A histidine in a surface loop marks the site on our target, the Rieske (2Fe-2S) protein from Corynebacterium. It has a second histidine next to it, and nearby lie a stretch of small and nonpolar residues and a scattering of charged ones. The binder is a helical miniprotein of 76 residues.

Target sequence: MFLLATASTFSGLVLTACAGKAQEMDISDVPVGSAIIRDGIILAQPEPGVYKAYSADCPHQHSQITEVDGDLVRCPTHHSEFSIVDGAVLTGPARDPLKDFEISTVGTTATISG

Starting binder: SLSDDEFSRIYIEFKRRMRRRFGREGLRAMIRAFYEARKLPPEAAKESVRRVYRERFPPDERLERLLELIIDAQFP

Modelled complex:
Amino acid sequence: MFLLATASTFSGLVLTACAGKAQEMDISDVPVGSAIIRDGIILAQPEPGVYKAYSADCPHQHSQITEVDGDLVRCPTHHSEFSIVDGAVLTGPARDPLKDFEISTVGTTATISG
Amino acid sequence: SLSDDEFSRIYIEFKRRMRRRFGREGLRAMIRAFYEARKLPPEAAKESVRRVYRERFPPDERLERLLELIIDAQFP
């Protein structure tokens, strides 16, 4: 707690985060209304200038999501499909939404943590 | 009940037939119907999806059979 008390002004335990790590990604090639998948991250732009980041780890059985189809992404193992807008399941067998990450943007660079 | 592999095969076949017969727009209507139905209790969810199909598309025994298998698995 002593170290954490000084570190918890960091936002506290809340963010194991300091350990975690922000990952930087180029957003210049993310299509509006769609997404790219890179380095285990789904990086989406559902609306112009609005960016979302999700784990590519499928919540069903932890296969990697590798397919993008317009405004949805698809896990190739059992074909669960997810909205890029909010990570919601569109069709199973997955039952949980995608894990979402915090994202902020400066210029053409996103910083993603979570 | 269906295994995950069986569900996937049925769902893939349903999507393929929907797209071939009714185009991308027809397929997207059904994907949206499945999404919206998740907000409802199971029996209401199934009926909601059935209604979207019936109101928008002509009768098709093969598609409707596949649809019934999907909604039974999706909204148990």
């Amino acid at each position: 707690m002593f170290l954490l008390a000084t570190a918890s002004t960091f936002s506290g335990l809340v963010l194991t985060a300091c350990a975690g790590k922000a990952q930087e990604m180029d957003i210049s090639d993310v299509p509006v209304g769609s997404a790219i998948i890179r380095d285990g991250i789904i990086l989406a732009q559902p609306e112009p200038g609005v960016y979302k980041a999700y784990s590519a780890d499928c919540p069903h059985q932890h296969s990697q999501i590798t397919e993008v189809d317009g405004d949805l992404v698809r896990c190739p193992t059992h074909h669960s499909e997810f909205s890029i807008v909010d990570g919601a399941v569109l069709t199973g067998p997955a039952r949980d939404p995608l894990k979402d990450f915090e994202i902020s943007t400066v210029g053409t660079t996103a910083t993603i943590s979570g | 009940s269906l295994s995950d592999d069986e569900f996937s095969r049925i769902y893939i076949e349903f999507k393929r037939r929907m797209r071939r017969r009714f185009g991308r727009e027809g397929l997207r209507a059904m994907i949206r119907a499945f999404y919206e139905a998740r907000k409802l209790p199971p029996e209401a969810a199934k009926e909601s999806v059935r209604r979207v199909y019936r109101e928008r598309f002509p009768p098709d025994e093969r598609l409707e059979r596949l649809l019934e298998l999907i909604i039974d698995a999706q909204f148990p």

Nothing here is measured in a laboratory: every structure and every outcome is a computed prediction.

At the start, the binder's helix 1 lies against the target's His60, His78, His79 and Glu81. Helix 2 runs from the target's Asp71 to Val89 and Leu90, and helix 4 meets the target's Arg95. Each round alters the running best and is compared with it. Substitutions always refer to the binder.

Round 1. Engineered into the running best, R38W is predicted to loosen binding greatly. The binder's Arg38, on helix 2, rests against the target's Val89, close to the like charge of Arg95. Tryptophan removes that repulsion, yet the variant cannot be placed reliably on the target. Perhaps a rigid ring cannot copy the fit of arginine's long, flexible chain.

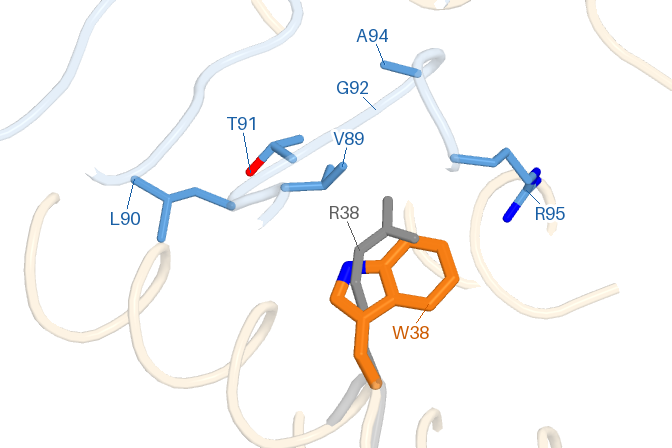
R38W overlaid on the earlier pose near the target's Val89 and Arg95, with the old side chain gray, the new one orange and target residues blue. These views use one predicted model apiece and draw its polar contacts as dashes; the discussion ignores those that don't recur across predictions.

Round 2. For K15A, the predicted change in binding is a large decrease. Lys15, on the binder's helix 1, forms a salt bridge with the target's Glu81 while sitting near the positive Arg74. With alanine, no dependable complex emerges, which suggests that the bridge is worth more than the repulsion costs.

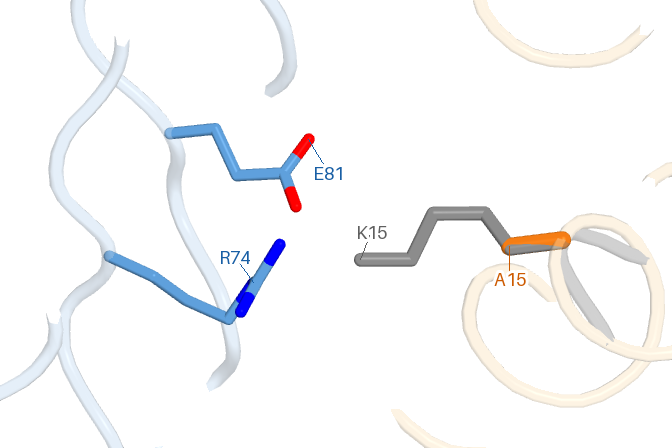
K15A overlaid on the earlier pose, with the target's Arg74 and Glu81.

Round 3. Applied to this binder, F34L is predicted to be strongly detrimental to binding. The binder's Phe34, on helix 2, only grazes the target's Leu90 and Thr91, yet the leucine variant has no convincing docked position. So light a contact hardly explains this; the ring may support the binder's own fold.

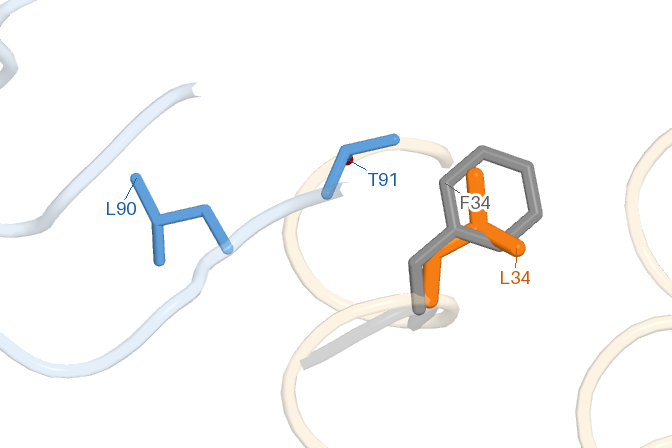
F34L overlaid on the earlier pose, beside the target's Leu90 and Thr91.

Round 4. Introduced into the running best, I12E is expected to weaken binding sharply. Ile12, on the binder's helix 1, leans on the target's His79. Glutamate leaves the arrangement of the complex uncertain, plausibly because it puts a charge where a nonpolar surface covered the histidine ring.

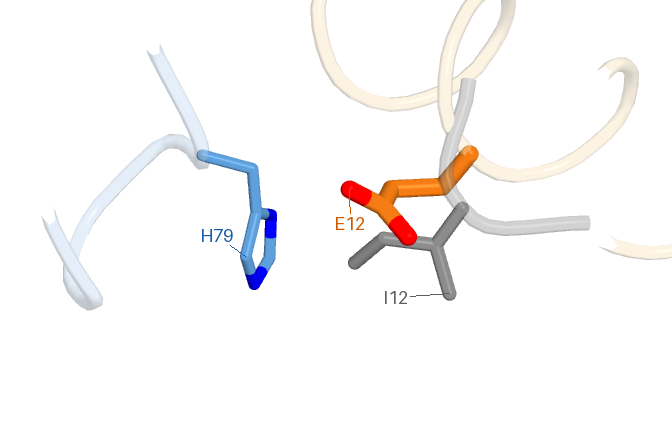
I12E beside the target's His79.

Round 5. For A73F, the computed change in binding is an increase. The binder's Ala73, on helix 4, just brushes the target's Arg95. Phenylalanine reaches the target's Pro93, and its backbone hydrogen-bonds to Arg95. Aromatic rings sit well on proline, a likely source of the gain. Elsewhere, the binder's Arg28 picks up the target's Asp69, and the binder's Phe34 settles against the target's Thr91. A73F is carried forward.

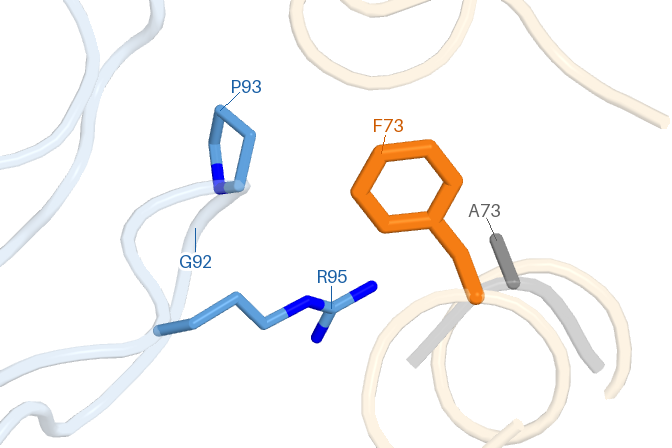
A73F with the target's Gly92, Pro93 and Arg95.

Round 6. In this binder, Y11D is predicted to be about neutral for binding. Tyr11, on the binder's helix 1, lies against the target's His79, Glu81 and Thr91 and hydrogen-bonds to the last two. Aspartate trades all this for a hydrogen bond to the backbone of the target's Gly92. The binder's Lys15 gains bonds to the target's Thr91 and His79 backbone and no longer sits close to Arg74, which may compensate. The running best keeps tyrosine.

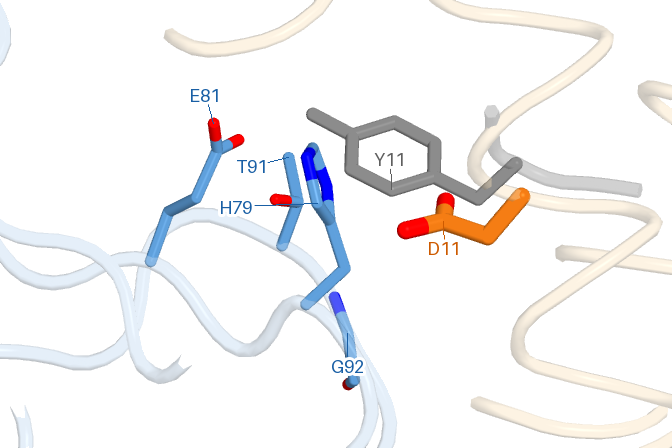
Y11D among the target's His79, Glu81, Thr91 and Gly92.

Round 7. Engineered in together, D4S and K15W are predicted to loosen binding severely. The binder's Asp4, early in helix 1, hydrogen-bonds to the target's His60 and touches Pro93, while the binder's Lys15 holds the target's His79 and Glu81. The variant finds no reliable placement. Losing the lysine's salt bridge would fit round 2, but we cannot divide the blame.

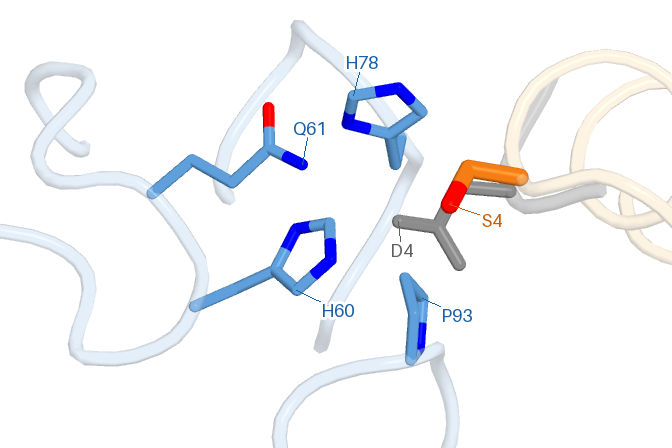
D4S overlaid on the earlier pose, near the target's His60, His78 and Pro93.

Round 8. With Q74E, the modelled change in binding is a steep decrease. Gln74, on the binder's helix 4, lies on the target's Thr91 and Gly92 and hydrogen-bonds to the Gly92 backbone. Glutamate has nearly the same shape but cannot donate a hydrogen bond from its side chain, which may be why no trustworthy complex results.

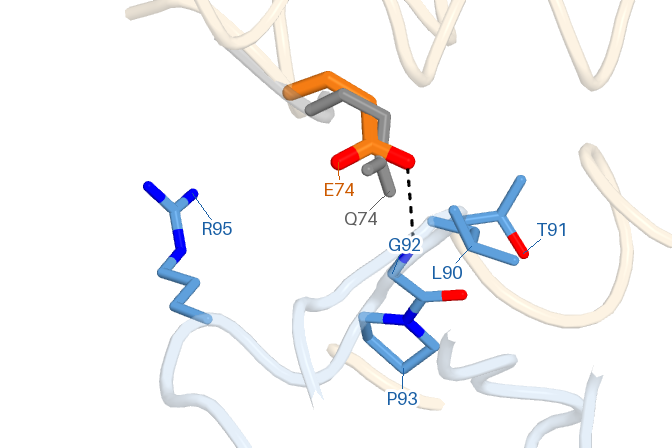
Q74E with the target's Thr91, Gly92 and Arg95.

Round 9. Applied to the running best, R38T is predicted to be very harmful to binding. As with tryptophan, the repulsion from the target's Arg95 goes, but the docking becomes uncertain. A bulky and a short replacement both fare badly, so arginine's slender reach to the target's Val89 may be what matters.

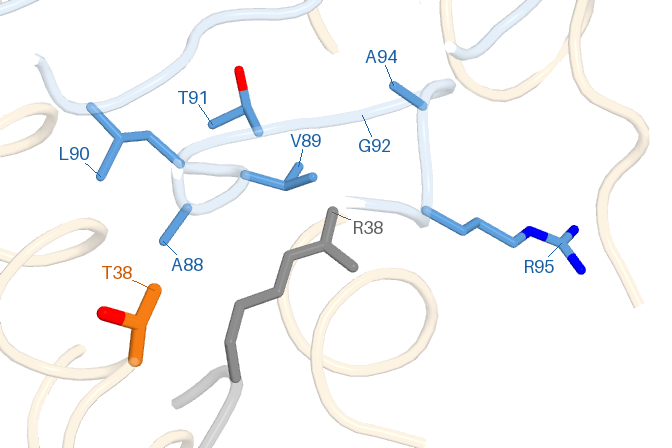
R38T near the target's Val89 and Arg95.

Round 10. Built into the running best, D4N and I12R are expected to loosen binding greatly. One removes the negative charge beside the target's His60; the other puts a positive charge where isoleucine meets the target's His79. The binder has no well-defined position, and either substitution could be responsible.

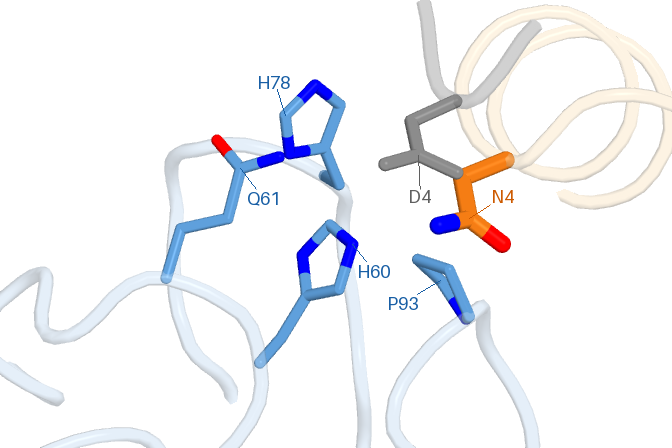
D4N near the target's His60, His78 and Pro93.

Round 11. For S8I, the predicted change in binding is a large drop. Ser8, on the binder's helix 1, sits against the target's His78. The isoleucine variant gives no credible complex; a branched side chain probably needs more room than this close approach allows.

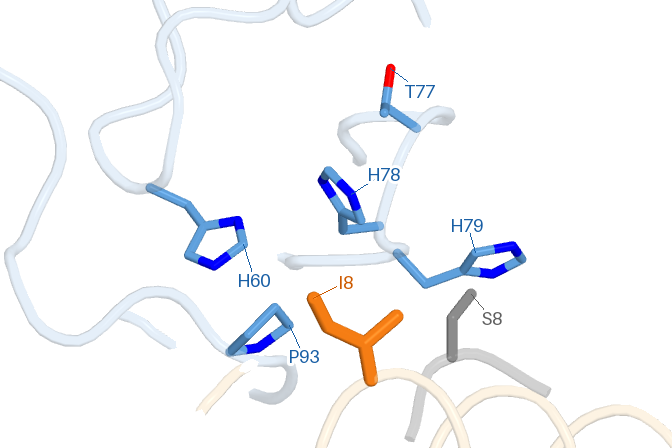
S8I with the target's His60, His78 and His79.

Round 12. Applied to this binder, D4M is predicted to be highly detrimental to binding, and again the placement is unreliable. This time position 4 changes alone. Methionine cannot replace aspartate's hydrogen bond to the target's His60. Together with the serine and asparagine variants, this is consistent with a preference for a carboxylate here.

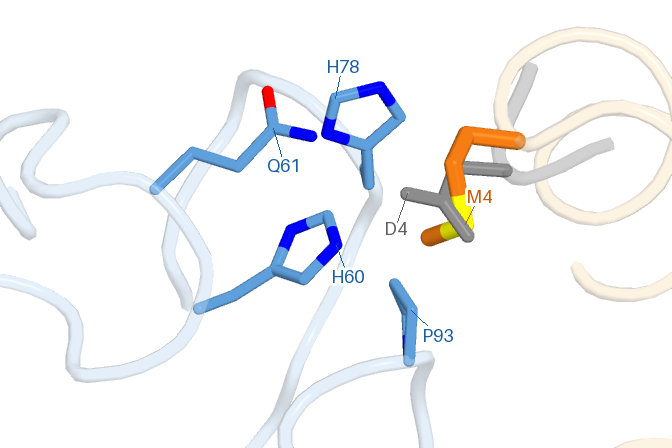
D4M overlaid on the earlier pose, near the target's His60, His78 and Pro93.

Round 13. Engineered into the running best, R32Y is predicted to tighten binding. Arg32, on the binder's helix 2, has no lasting contact with the target, whereas tyrosine hydrogen-bonds to the target's Asp71. Its rigid ring probably holds the hydroxyl in position, and the gain comes even though the binder's Arg28 lets go of the target's Asp69. R32Y is carried forward.

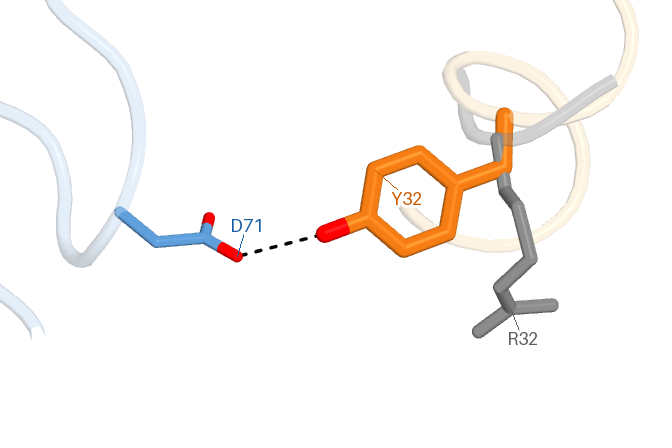
R32Y beside the target's Asp71.

Round 14. For F14W with Y35R, the computed change in binding is a large increase. Position 14, on the binder's helix 1, makes no steady target contact before or after. On helix 2, the binder's Tyr35 rests on the target's Leu90; arginine keeps that contact and adds a hydrogen bond to Ser83 and a salt bridge with Asp86. The binder's Arg28 also regains the target's Asp69, and the binder's Phe7 reaches the target's Thr91 as Phe34 leaves it. Arginine suits this mix of nonpolar and acidic surface, but tryptophan might help from within the fold, so the credit belongs to the pair. Both are carried forward.

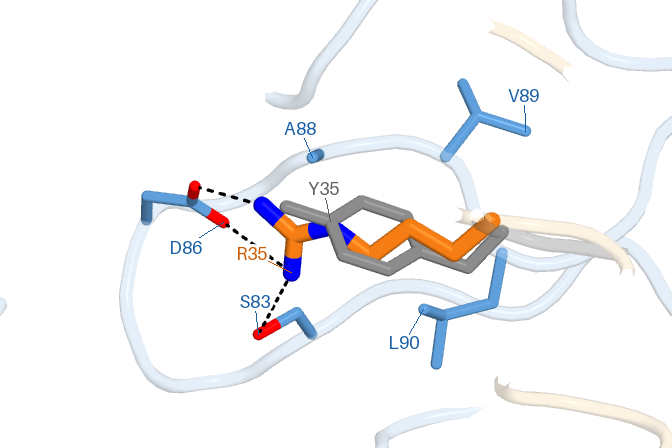
Y35R with the target's Ser83, Asp86 and Leu90.

Round 15. In this binder, R28K is predicted to be strongly unfavorable for binding. Arg28, on the binder's helix 2, forms salt bridges with the target's Asp69 and Asp71, bonds to the Asp69 backbone and lies on Leu72. Lysine holds none of these, and the binder's Ile31 also loses the target's Leu72. Charge alone is apparently not enough: arginine's broad guanidinium group can engage several partners at once.

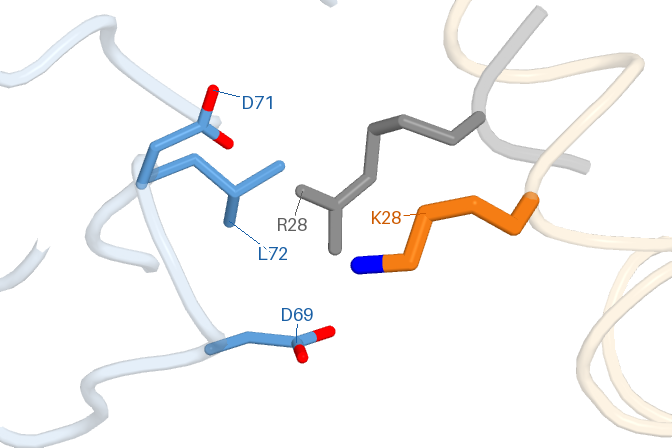
R28K with the target's Asp69, Asp71 and Leu72.

Round 16. Placed in the running best, Y32N is expected to weaken binding greatly. Asparagine loses tyrosine's hydrogen bond to the target's Asp71, probably because it is too short. The binder's Arg35 gains a salt bridge to that aspartate, but the binder's Arg24 loses its bridge to the target's Asp69, and the binder's Arg28 its bond to that residue's backbone.

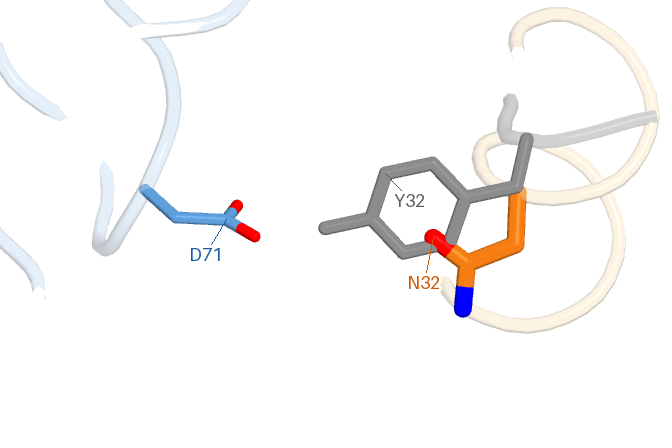
Y32N beside the target's Asp71.

Round 17. For Y53F with Q74N, the predicted change in binding is a large decrease. Position 53, on the binder's helix 3, stays clear of the target either way. Asn74 keeps the hydrogen bond to the target's Gly92 backbone but no longer lies on Thr91, and the binder's Arg28 loses some of its hold on the target's Asp69 and Leu72. The shorter amide may fit less well, though the lost tyrosine hydroxyl could matter within the binder.

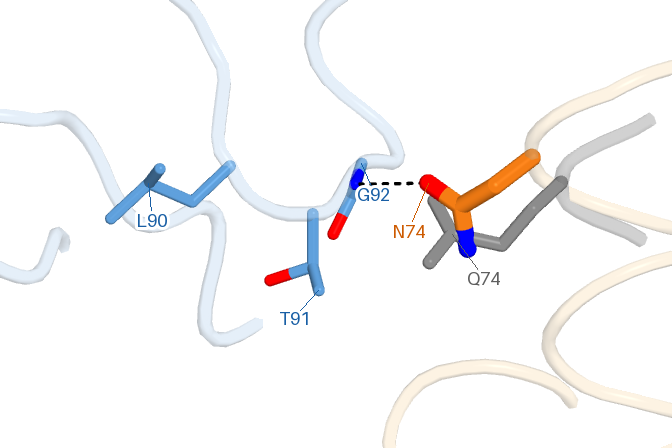
Q74N with the target's Leu90, Thr91 and Gly92.

Round 18. Applied to this binder, P76Q is predicted to be very detrimental to binding. Pro76, in the binder's terminal loop, only skims the target's Arg95, and glutamine makes no steady contact. The binder's Phe34 also replaces Phe7 against the target's Thr91. These small shifts do not explain so large a loss.

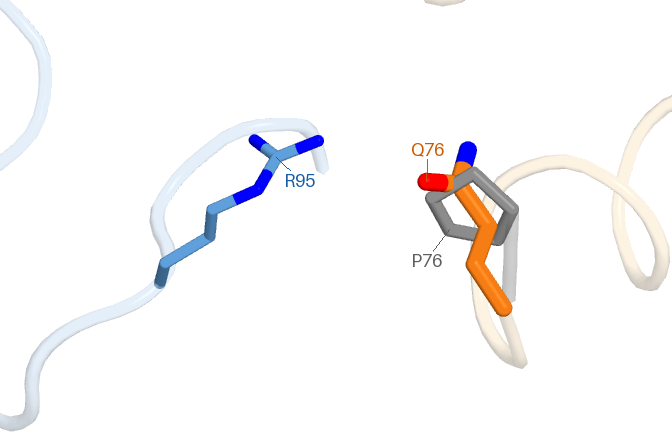
P76Q near the target's Arg95.

The best design overall comes from round 14 and carries F14W, R32Y, Y35R and A73F. It is predicted to bind far better than the starting binder, with a confidently modelled interface.

Final binder: SLSDDEFSRIYIEWKRRMRRRFGREGLRAMIYAFREARKLPPEAAKESVRRVYRERFPPDERLERLLELIIDFQFP

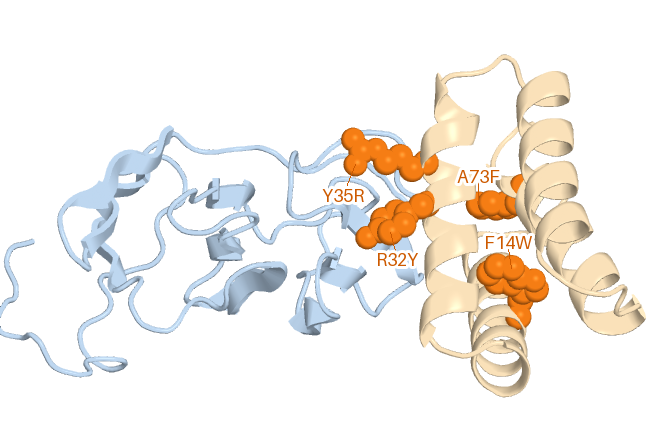
The final complex, with the target pale blue, the binder pale orange and the side chains that differ from the start as orange spheres.

What does this target want from a binder? Along helix 1, the predictions favor aspartate at position 4 for the target's His60, a small residue at 8 against His78, a nonpolar one at 12 against His79, and lysine at 15 for Glu81. Position 11 accepts aspartate as well as tyrosine.

On helix 2, they favor long side chains that reach the target's aspartates: arginine at position 28 for Asp69 and Asp71, tyrosine at 32 for Asp71, and arginine at 35 for Asp86, the last tested only alongside the binder's Trp14. Arginine at 38 is preferred against the target's Val89. On helix 4, they favor an aromatic ring at 73 on the target's Pro93 and glutamine at 74 along Thr91 and Gly92.

The predictions argue against bulk at binder position 8, charge at 12 or 74, and removing a like-charge neighbor at the expense of a useful contact. They also warn against assuming that lysine can stand in for arginine, or that lightly touching residues such as the binder's Phe34 and Pro76 are free to change.